User: The site on this Segatella polysaccharide export protein (BexD/CtrA/VexA family) is mostly loops, with charged side chains scattered among aromatic and aliphatic ones. How can a 72-residue helical minibinder cover the greasy parts while satisfying the polar ones?

Target: MDMYKYSKDVPYFQNANQVVMRLSSHDYSIRIKPKDFLSITVQSIDPETSQPFNLNFSTNSTTGQQSPSESLQKYLVENDGTINFPVIGRLKVVGKTTDEVRDLISSQVNKYFTKRGRPVVTVKIQDFFVTVVGEVRSPKDIQITGDHIGLVEALAQAGDLTEYGRRDNILLIREGFDGAKVVHRFDLRDANVFNDPFYYLQQRDCIYVMPNDLKAKEGKIQEDVNYYTSMTRMPFSIANLIVSLYNK

Starting binder: QFPPTPSTIDLALNIIPALYIGDEGSTRALIDVFRELGGSDEDLEELLRELSEKFGVDPEEIVREFRRVIRQ

A model of the two together, with the target as the first chain:
């Protein structure tokens, strides 16, 4: 089972080990970036002992008991890559997986508990999605439910390309650490797209499928982009970038 | 030599696109995590070169950008 870097006629045999190596090492995990919101809860058998490590609580309307709620425990990852965590203070989380952050927080909070009373720490990224827009059948936000999401999976969840979508011009628009937007182009006609270093997407990535020349000349790009921003979480800065691709 | 693990391969796979697009902030954050795992800058450079070659990214450009970032 082989994938080619370029050309449909290149025999898989020449690239087999490279392709197999990437597939067998696809332990790619999405890592925390600035502007992420993390849901972090610290739960122990005795809720009062873990209470200082949580921001907010929900109250059980029947019992009056309080418990931490994931939706209420939001931590913004700041531009310097840190969160401000109760009791412990600032923690550097950028570049780590949620499991690595869980372990970091556990190591810091366990100091305040007996071995038997040690809490369970849960870490998740809120608003964990990519956006697929343009010439796809169902433009939308796609929630990332596993450790990774690939380009082809994202396109499939958006209903695949329309007949007007350029197969050789699938754009990835990504916001870097400093807020700058960068654009990367995929060519789906090339089987080596599976080996593209950008194949596995990151949170808040936008995949834009460009229309073919005839449809682009209709001059409705702004209307299309307005529609995308009305139905997805695509930022206006990315919307403006997409429109600018058609300005000379 | 530093034998690659799934975690260090994962980090390098995240670093390559960050280097390619000049995202220095992401690059530094990921390099810091690699160092926390006990990897040296030389280990990471070798891994970046090997992975870049396998995935059709110019390894000389990637290594040059990596060296520029770690010199600061």
């Amino acid at each position: 089972m082989d994938m080619y870097k370029y050309s449909k006629d290149v025999p898989y045999f020449q690239n087999a080990n490279q392709v197999v190596m990437r597939l067998s090492s696809h332990d790619y995990s999405i890592r925390i970036k600035p502007k992420d919101f993390l849901s972090i809860t610290v739960q122990s058998i005795d809720p009062e002992t873990s209470q200082p490590f949580n921001l907010n609580f929900s109250t059980n309307s029947t019992t009056g008991q309080q418990s931490p709620s994931e939706s209420l425990q939001k931590y913004l990852v700041e531009n310097d890559g840190t969160i401000n965590f109760p009791v412990i203070g600032r923690l550097k989380v950028v570049g780590k997986t949620t499991d690595e952050v869980r372990d970091l927080i556990s190591s810091q909070v366990n100091k305040y508990f007996t071995k038997r009373g040690r809490p369970v720490v849960t870490v998740k990224i809120q608003d964990f999605f990519v956006t697929v827009v343009g010439e796809v059948r169902s433009p939308k936000d796609i929630q990332i439910t596993g450790d990774h999401i690939g380009l082809v999976e994202a396109l499939a969840q958006a209903g695949d390309l329309t007949e007007y979508g350029r197969r050789d011009n699938i754009l990835l628009i990504r916001e870097g650490f400093d807020g700058a937007k960068v654009v990367h182009r995929f060519d789906l006609r090339d089987a080596n797209v599976f080996n593209d270093p950008f194949y596995y997407l990151q949170q808040r990535d936008c995949i834009y499928v460009m229309p073919n020349d005839l449809k682009a000349k209709e001059g409705k790009i702004q209307e299309d982009v307005n529609y995308y921003t009305s139905m997805t979480r695509m930022p206006f800065s990315i919307a403006n970038l997409i429109v600018s691709l058609y300005n000379k | 030599q530093f034998p690659p693990t799934p975690s260090t391969i994962d980090l390098a796979l995240n670093i390559i696109p960050a280097l390619y697009i000049g995202d220095e902030g992401s690059t530094r954050a990921l390099i810091d995590v690699f160092r926390e795992l006990g990897g040296s800058d030389e280990d990471l450079e070798e891994l970046l070169r090997e992975l870049s070659e396998k995935f059709g990214v110019d390894p000389e450009e990637i290594v040059r950008e990596f060296r520029r970032v770690i010199r600061q």

Expert: It has to match both shape and charge, locally. Every structure and outcome here is computed, and none has been checked by experiment. Each trial is compared with the parent, meaning the best design so far.

User: The first trial combines G25R, V33S, E53Y and F55W. In binder helix 2, Gly25 grazes target Phe177 and Val33 rests on target Gly95. In helix 3, Glu53 has no steady partner and Phe55 meets target Arg22 and Asn195. Is the set neutral for binding?

Expert: No, it is predicted to be severely detrimental. No reliable pose emerges, and the blame cannot be assigned to any one change.

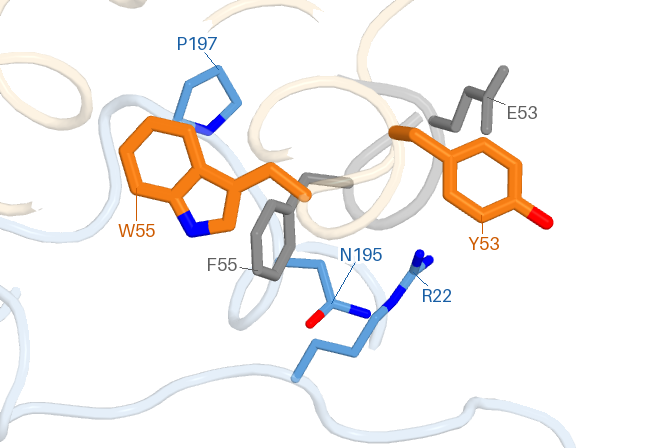
F55W and E53Y near target Arg22, Asn195 and Pro197, with old side chains gray, new ones orange and target residues blue. Throughout, dashed lines are the polar contacts of just the one model drawn; the text goes by what most predictions agree on, which may be fewer bonds.

User: Binder Pro6, early in helix 1, makes no lasting target contact. Would P6V strengthen the grip?

Expert: No, the predicted grip weakens. Valine finds no partner either. Elsewhere, binder Leu13 gains target Tyr28 while binder Phe55 loses target Asn195. Proline may help set the start of the helix, an indirect role.

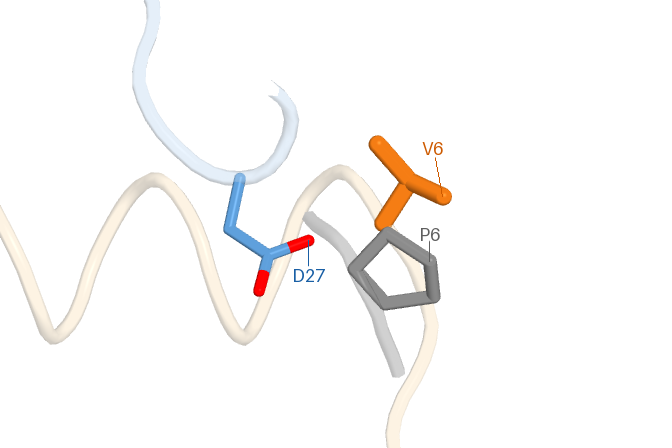
P6V with target Asp27.

User: Binder Asp23, in a loop, lies against target Gly176 and Phe177 and hydrogen-bonds to the Phe177 backbone. Can D23L be regarded as beneficial?

Expert: No, it is computed to be highly detrimental, with no dependable placement of the binder. Leucine's side chain cannot hydrogen-bond, which probably costs this loop its anchor.

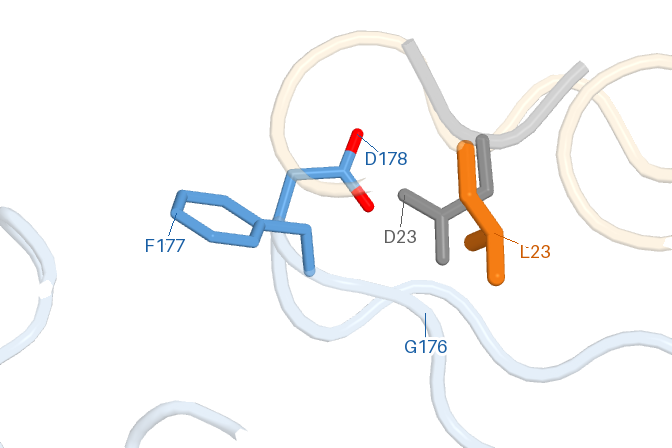
D23L overlaid on the parent's pose, beside target Gly176, Phe177 and Asp178.

User: Next come N14Q, P17Y, S26T and V33A. In binder helix 1, Asn14 hydrogen-bonds to target Tyr28 and touches target Arg31, while Pro17 meets target Phe198. Binder Ser26 brushes target Phe177, and binder Val33 covers target Gly95. Is this a gain in affinity?

Expert: No, predicted affinity falls sharply, and the docking becomes uncertain. Tyrosine might crowd the space that proline fills, but the changes are not separable here.

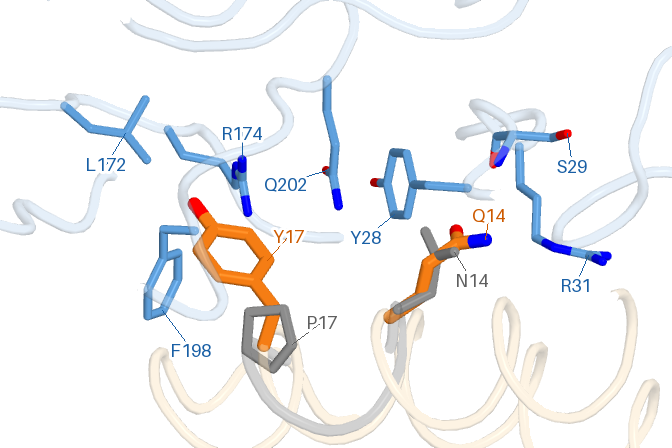
P17Y and N14Q overlaid on the parent's pose, near target Tyr28, Arg31 and Phe198.

User: Back at binder Pro6, which has no steady partner, should I expect P6F to leave binding intact or change it?

Expert: Expect a large change for the worse, with no trustworthy pose. Contacts don't explain it, though the results for valine and phenylalanine both fit a structural role for proline.

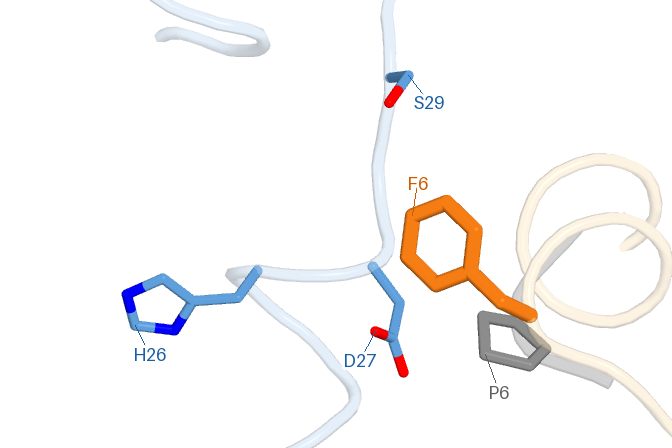
P6F near target His26, Asp27 and Ser29.

User: Binder Ile21, at the end of helix 1, sits against target Val182 and Phe198. Does I21M make it bind better?

Expert: Yes, predicted binding goes up, and I21M joins the parent. Methionine keeps those partners and adds target Arg174. Its longer, unbranched chain probably reaches farther across the hydrophobic patch, to where arginine also offers nonpolar carbons.

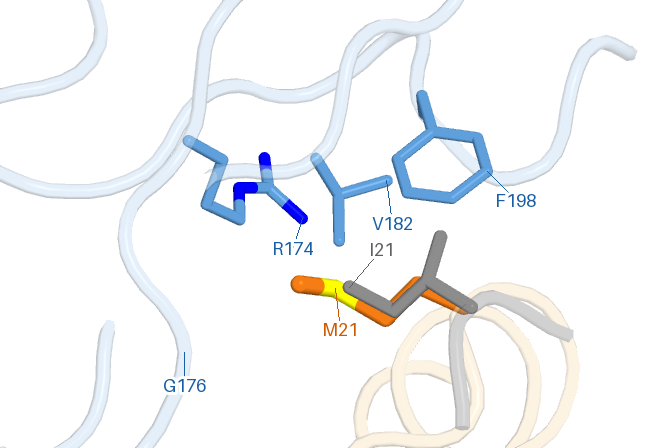
I21M among target Arg174, Gly176, Val182 and Phe198.

User: Binder Lys54, in helix 3, leans on target Arg22. Is K54E neutral?

Expert: No, it is predicted to be very detrimental in this parent, leaving the pose unresolved. Glutamate beside arginine looks attractive on paper, so simple charge pairing does not account for this result.

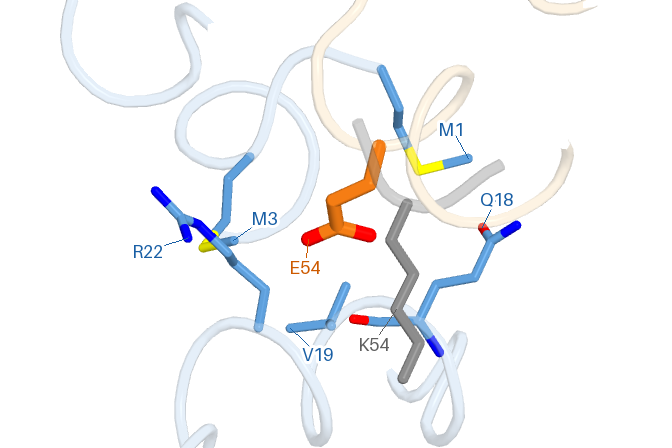
K54E near target Gln18, Val19 and Arg22.

User: Consider L11D, I16Y, A29Y and E36V. Binder Leu11, Ile16 and Ala29 touch target Arg31, Pro197 and Val94 respectively, and binder Glu36 forms a salt bridge with target Lys96. Would they strengthen the grip?

Expert: No, the modelled grip is far weaker, and no convincing complex forms. Losing the salt bridge or forcing tyrosine into alanine's space could each contribute, but neither is isolated.

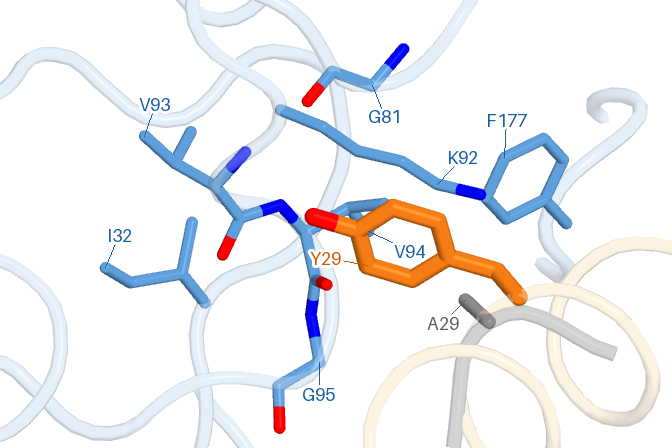
A29Y overlaid on the parent's pose, near target Lys92, Val94 and Gly95.

User: Binder Asp10, in helix 1, touches target Tyr28 and Ser29, hydrogen-bonds to the Ser29 backbone and forms a salt bridge with target Arg31. Can D10N be considered beneficial?

Expert: No, the prediction is strongly detrimental, without a credible pose. Asparagine keeps nearly the same shape but drops the charge, suggesting that the pairing with target Arg31 matters.

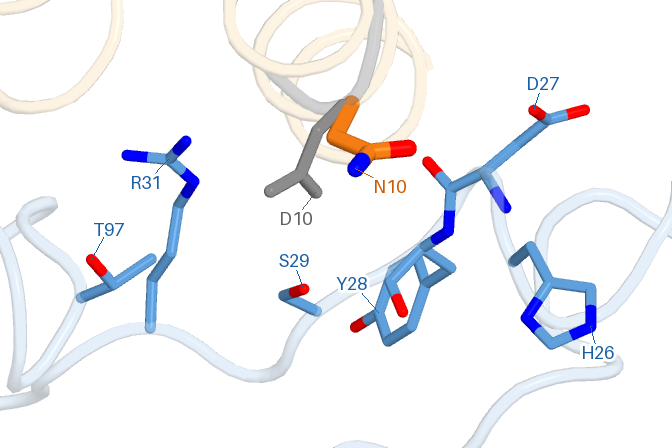
D10N overlaid on the parent's pose, by target Tyr28, Ser29 and Arg31.

User: Binder Glu36, in helix 2, pairs with target Lys96. Is E36N a gain-of-affinity change?

Expert: No, it greatly reduces predicted affinity, and the binder's position becomes unreliable. Asparagine is shorter and neutral, so it likely lacks both the reach and the charge to hold the lysine.

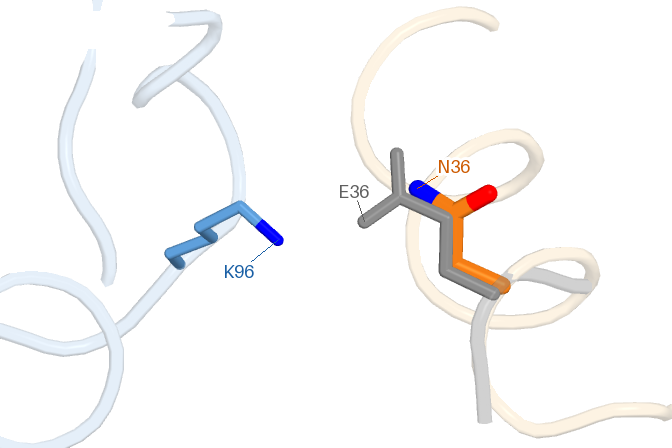
E36N with target Lys96.

User: Binder Leu11 lies along target Arg31. Should I expect L11T to preserve binding or alter it?

Expert: Expect it to get worse. Threonine hydrogen-bonds to target Arg31, but binder Pro17 loses target Pro197 and binder Met21 loses target Phe198. The polar contact apparently cannot replace leucine's packing, which may help seat the whole helix.

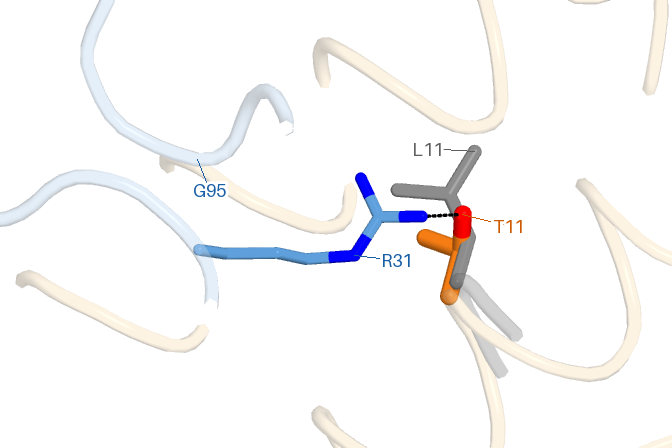
L11T beside target Arg31 and Gly95.

User: Take binder Asp10 again, with its links to target Ser29 and Arg31. Does D10Q improve binding?

Expert: No, it is predicted to bind much worse, and in a different pose. Glutamine hydrogen-bonds to target Tyr28 and the backbones of Ser29 and Arg31, and touches target Ile30, but the salt bridge is gone. As with asparagine, an amide seems a poor substitute for the charge.

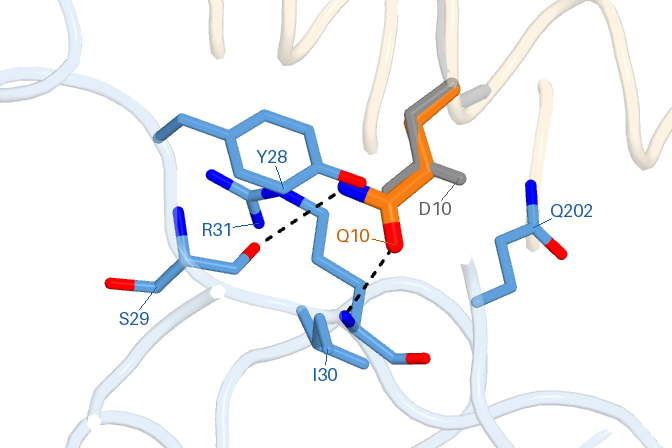
D10Q with the old binder overlaid on the new pose, among target Tyr28, Ser29, Ile30 and Arg31.

User: Binder Gly25 only skims target Phe177. Is G25E neutral for binding?

Expert: No, it is computed to be detrimental, although glutamate does settle against target Phe177. An acid may be unwelcome beside that ring and the neighbouring target Asp178.

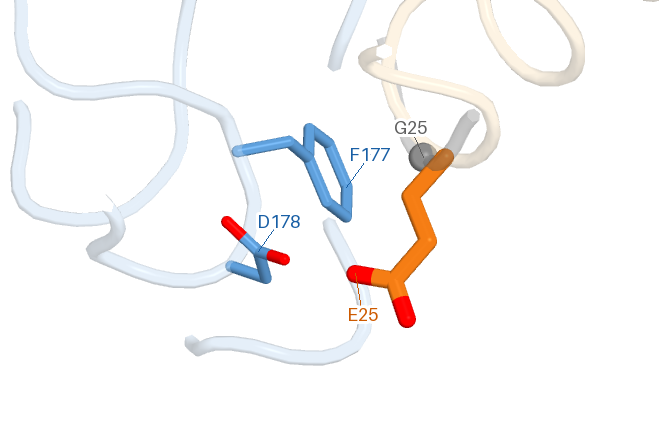
G25E next to target Phe177 and Asp178.

User: Now try L11Y, P17V, Y20L and K54E. Binder Leu11 contacts target Arg31, binder Pro17 meets target Pro197 and Phe198, binder Tyr20 also meets Phe198, and binder Lys54 touches target Arg22. Would these tighten the grip?

Expert: No, the predicted grip loosens drastically, with no well-defined pose. K54E already does that alone in this parent, so we learn little about the other changes.

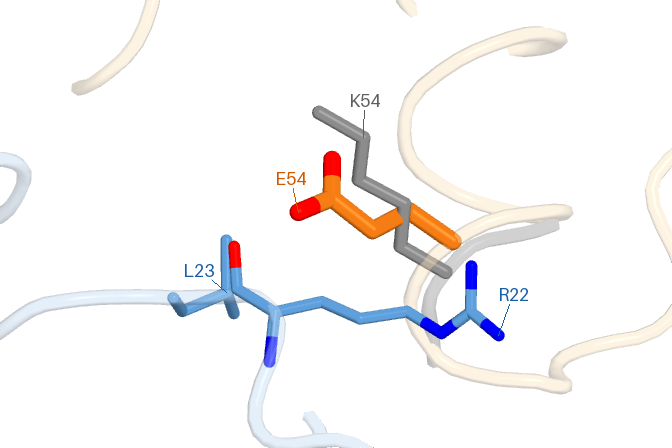
K54E overlaid on the parent's pose, near target Arg22 and Leu23.

User: Binder Ser26, in helix 2, makes only glancing contact with target Phe177. Can S26Y be regarded as beneficial?

Expert: Yes, it is predicted to be beneficial, and the parent now carries I21M and S26Y. Tyrosine hydrogen-bonds to the backbones of target Arg31 and Ile32 and lies against target Lys33 and Val94. Its ring plausibly fills room that serine leaves empty, delivering the hydroxyl to backbone groups farther away.

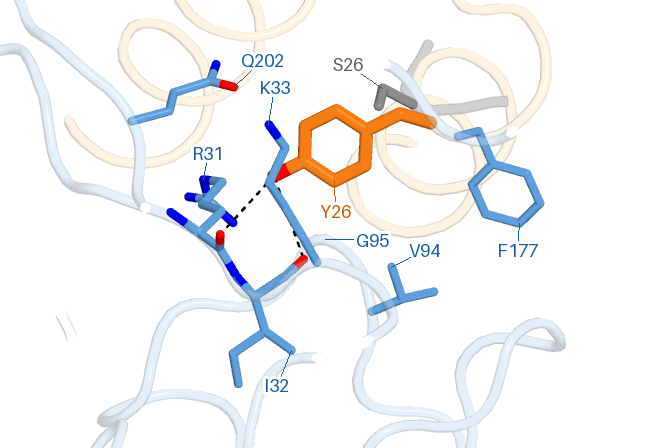
S26Y among target Arg31, Ile32, Lys33, Val94 and Phe177.

User: What about D10M, N14G, Y20E and E36R? Binder Asp10 and Glu36 pair with target Arg31 and Lys96. Binder Asn14 touches target Arg31 and hydrogen-bonds to target Tyr28 and the Ser29 backbone, while binder Tyr20 rests on target Phe198. Do they raise affinity?

Expert: No, computed affinity drops steeply, and no pose is dependable. Removing both acids fits the earlier losses at those positions, though individual contributions remain unknown.

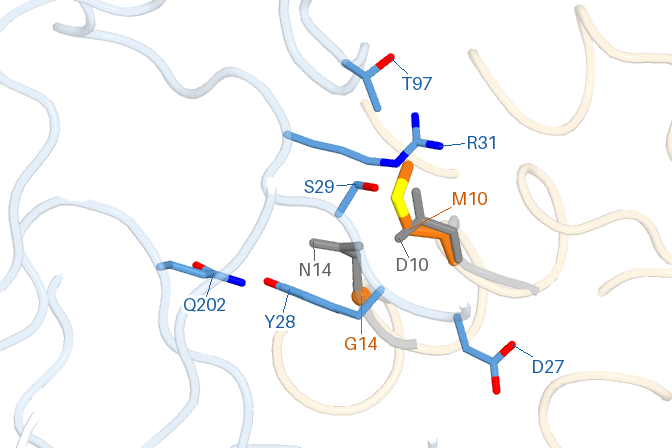
D10M and N14G overlaid on the parent's pose, near target Tyr28, Ser29 and Arg31.

User: Binder Asp23 still touches target Gly176 and holds the backbone of target Phe177. Should I expect D23Y to leave binding intact?

Expert: No, expect it to become much worse. Tyrosine touches target Gly176 and hydrogen-bonds to its backbone, but loses Phe177. Binder Tyr26 also gives up its backbone hydrogen bonds while gaining target Pro34. Together with leucine, this suggests the loop needs a compact, polar side chain.

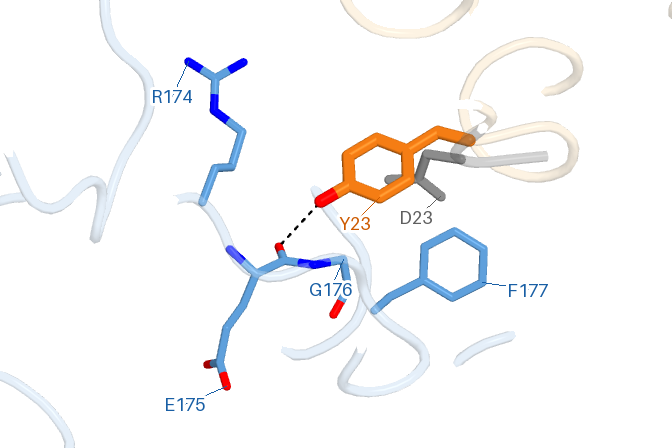
D23Y beside target Arg174, Glu175, Gly176 and Phe177.

User: Take N14Q, L37K, K54E and F55L together. Binder Asn14 engages target Tyr28, Ser29 and Arg31, while binder Leu37, in helix 2, has no steady partner. Binder Lys54 makes a backbone hydrogen bond with target Arg22, and binder Phe55 touches target Asn195 and Pro197. Does this bind better?

Expert: Yes, predicted binding improves, and all four changes are kept. Binder Lys37 forms a salt bridge with target Glu100. Binder Glu54 touches target Arg22 and hydrogen-bonds to target His26, and binder Leu55 moves onto target Leu23. Binder Gln14 keeps asparagine's contacts except the hydrogen bond to target Tyr28.

Elsewhere, binder Ile9 and Leu13 gain target His26, and binder Ile16 gains target Pro197. Binder Asp10 stops packing against target Ser29, and binder Tyr26 loses its bond to target Ile32. The new salt bridge and repacking may both help, but no change earns the credit alone. K54E hurts an earlier parent, so its effect seems to depend on context.

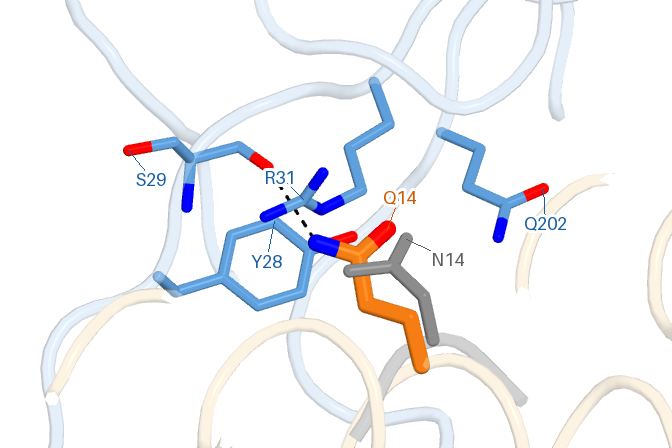
N14Q near target Tyr28, Ser29, Arg31 and Gln202.

User: Which design is best overall?

Expert: That last one, carrying N14Q, I21M, S26Y, L37K, K54E and F55L. It is predicted to bind far better than the start, with a confidently modelled interface.

Final binder: QFPPTPSTIDLALQIIPALYMGDEGYTRALIDVFREKGGSDEDLEELLRELSEELGVDPEEIVREFRRVIRQ

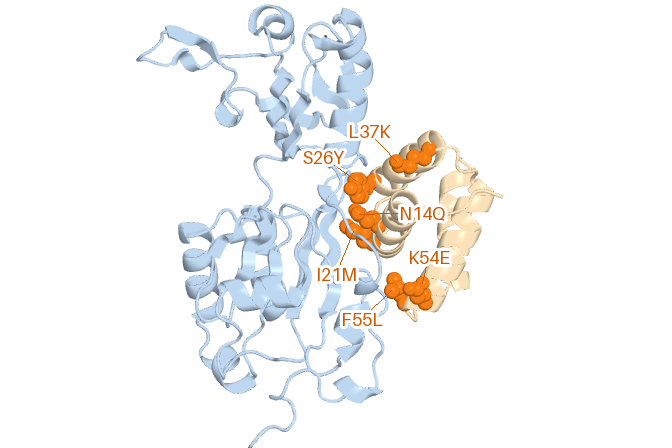
The whole final complex, with the target pale blue, the binder pale orange and side chains that differ from the start as orange spheres.

User: So what does this target want from a binder?

Expert: The predictions favor acids at binder positions 10 and 36, facing target Arg31 and Lys96, and a compact aspartate at 23 for the target's Phe177 backbone. They favor nonpolar packing from binder Leu11 on target Arg31, a flexible methionine at 21 against target Arg174, Val182 and Phe198, and a tyrosine at 26 that both packs and reaches target backbone.

Binder Ile16, Pro17 and Tyr20 cover target Pro197 and Phe198, binder Ala29, Leu30 and Val33 cover target Val94 and Gly95, and binder Asp32 pairs with target Lys92, though none is tested alone. Binder Gln14, Lys37, Glu54 and Leu55 are supported only as a set.

The predictions argue against neutralizing the acids at binder positions 10 and 36, putting bulky hydrophobic groups at 23, placing an acid at 25, or replacing Pro6. They also caution against trading established packing or a salt bridge for a new hydrogen bond.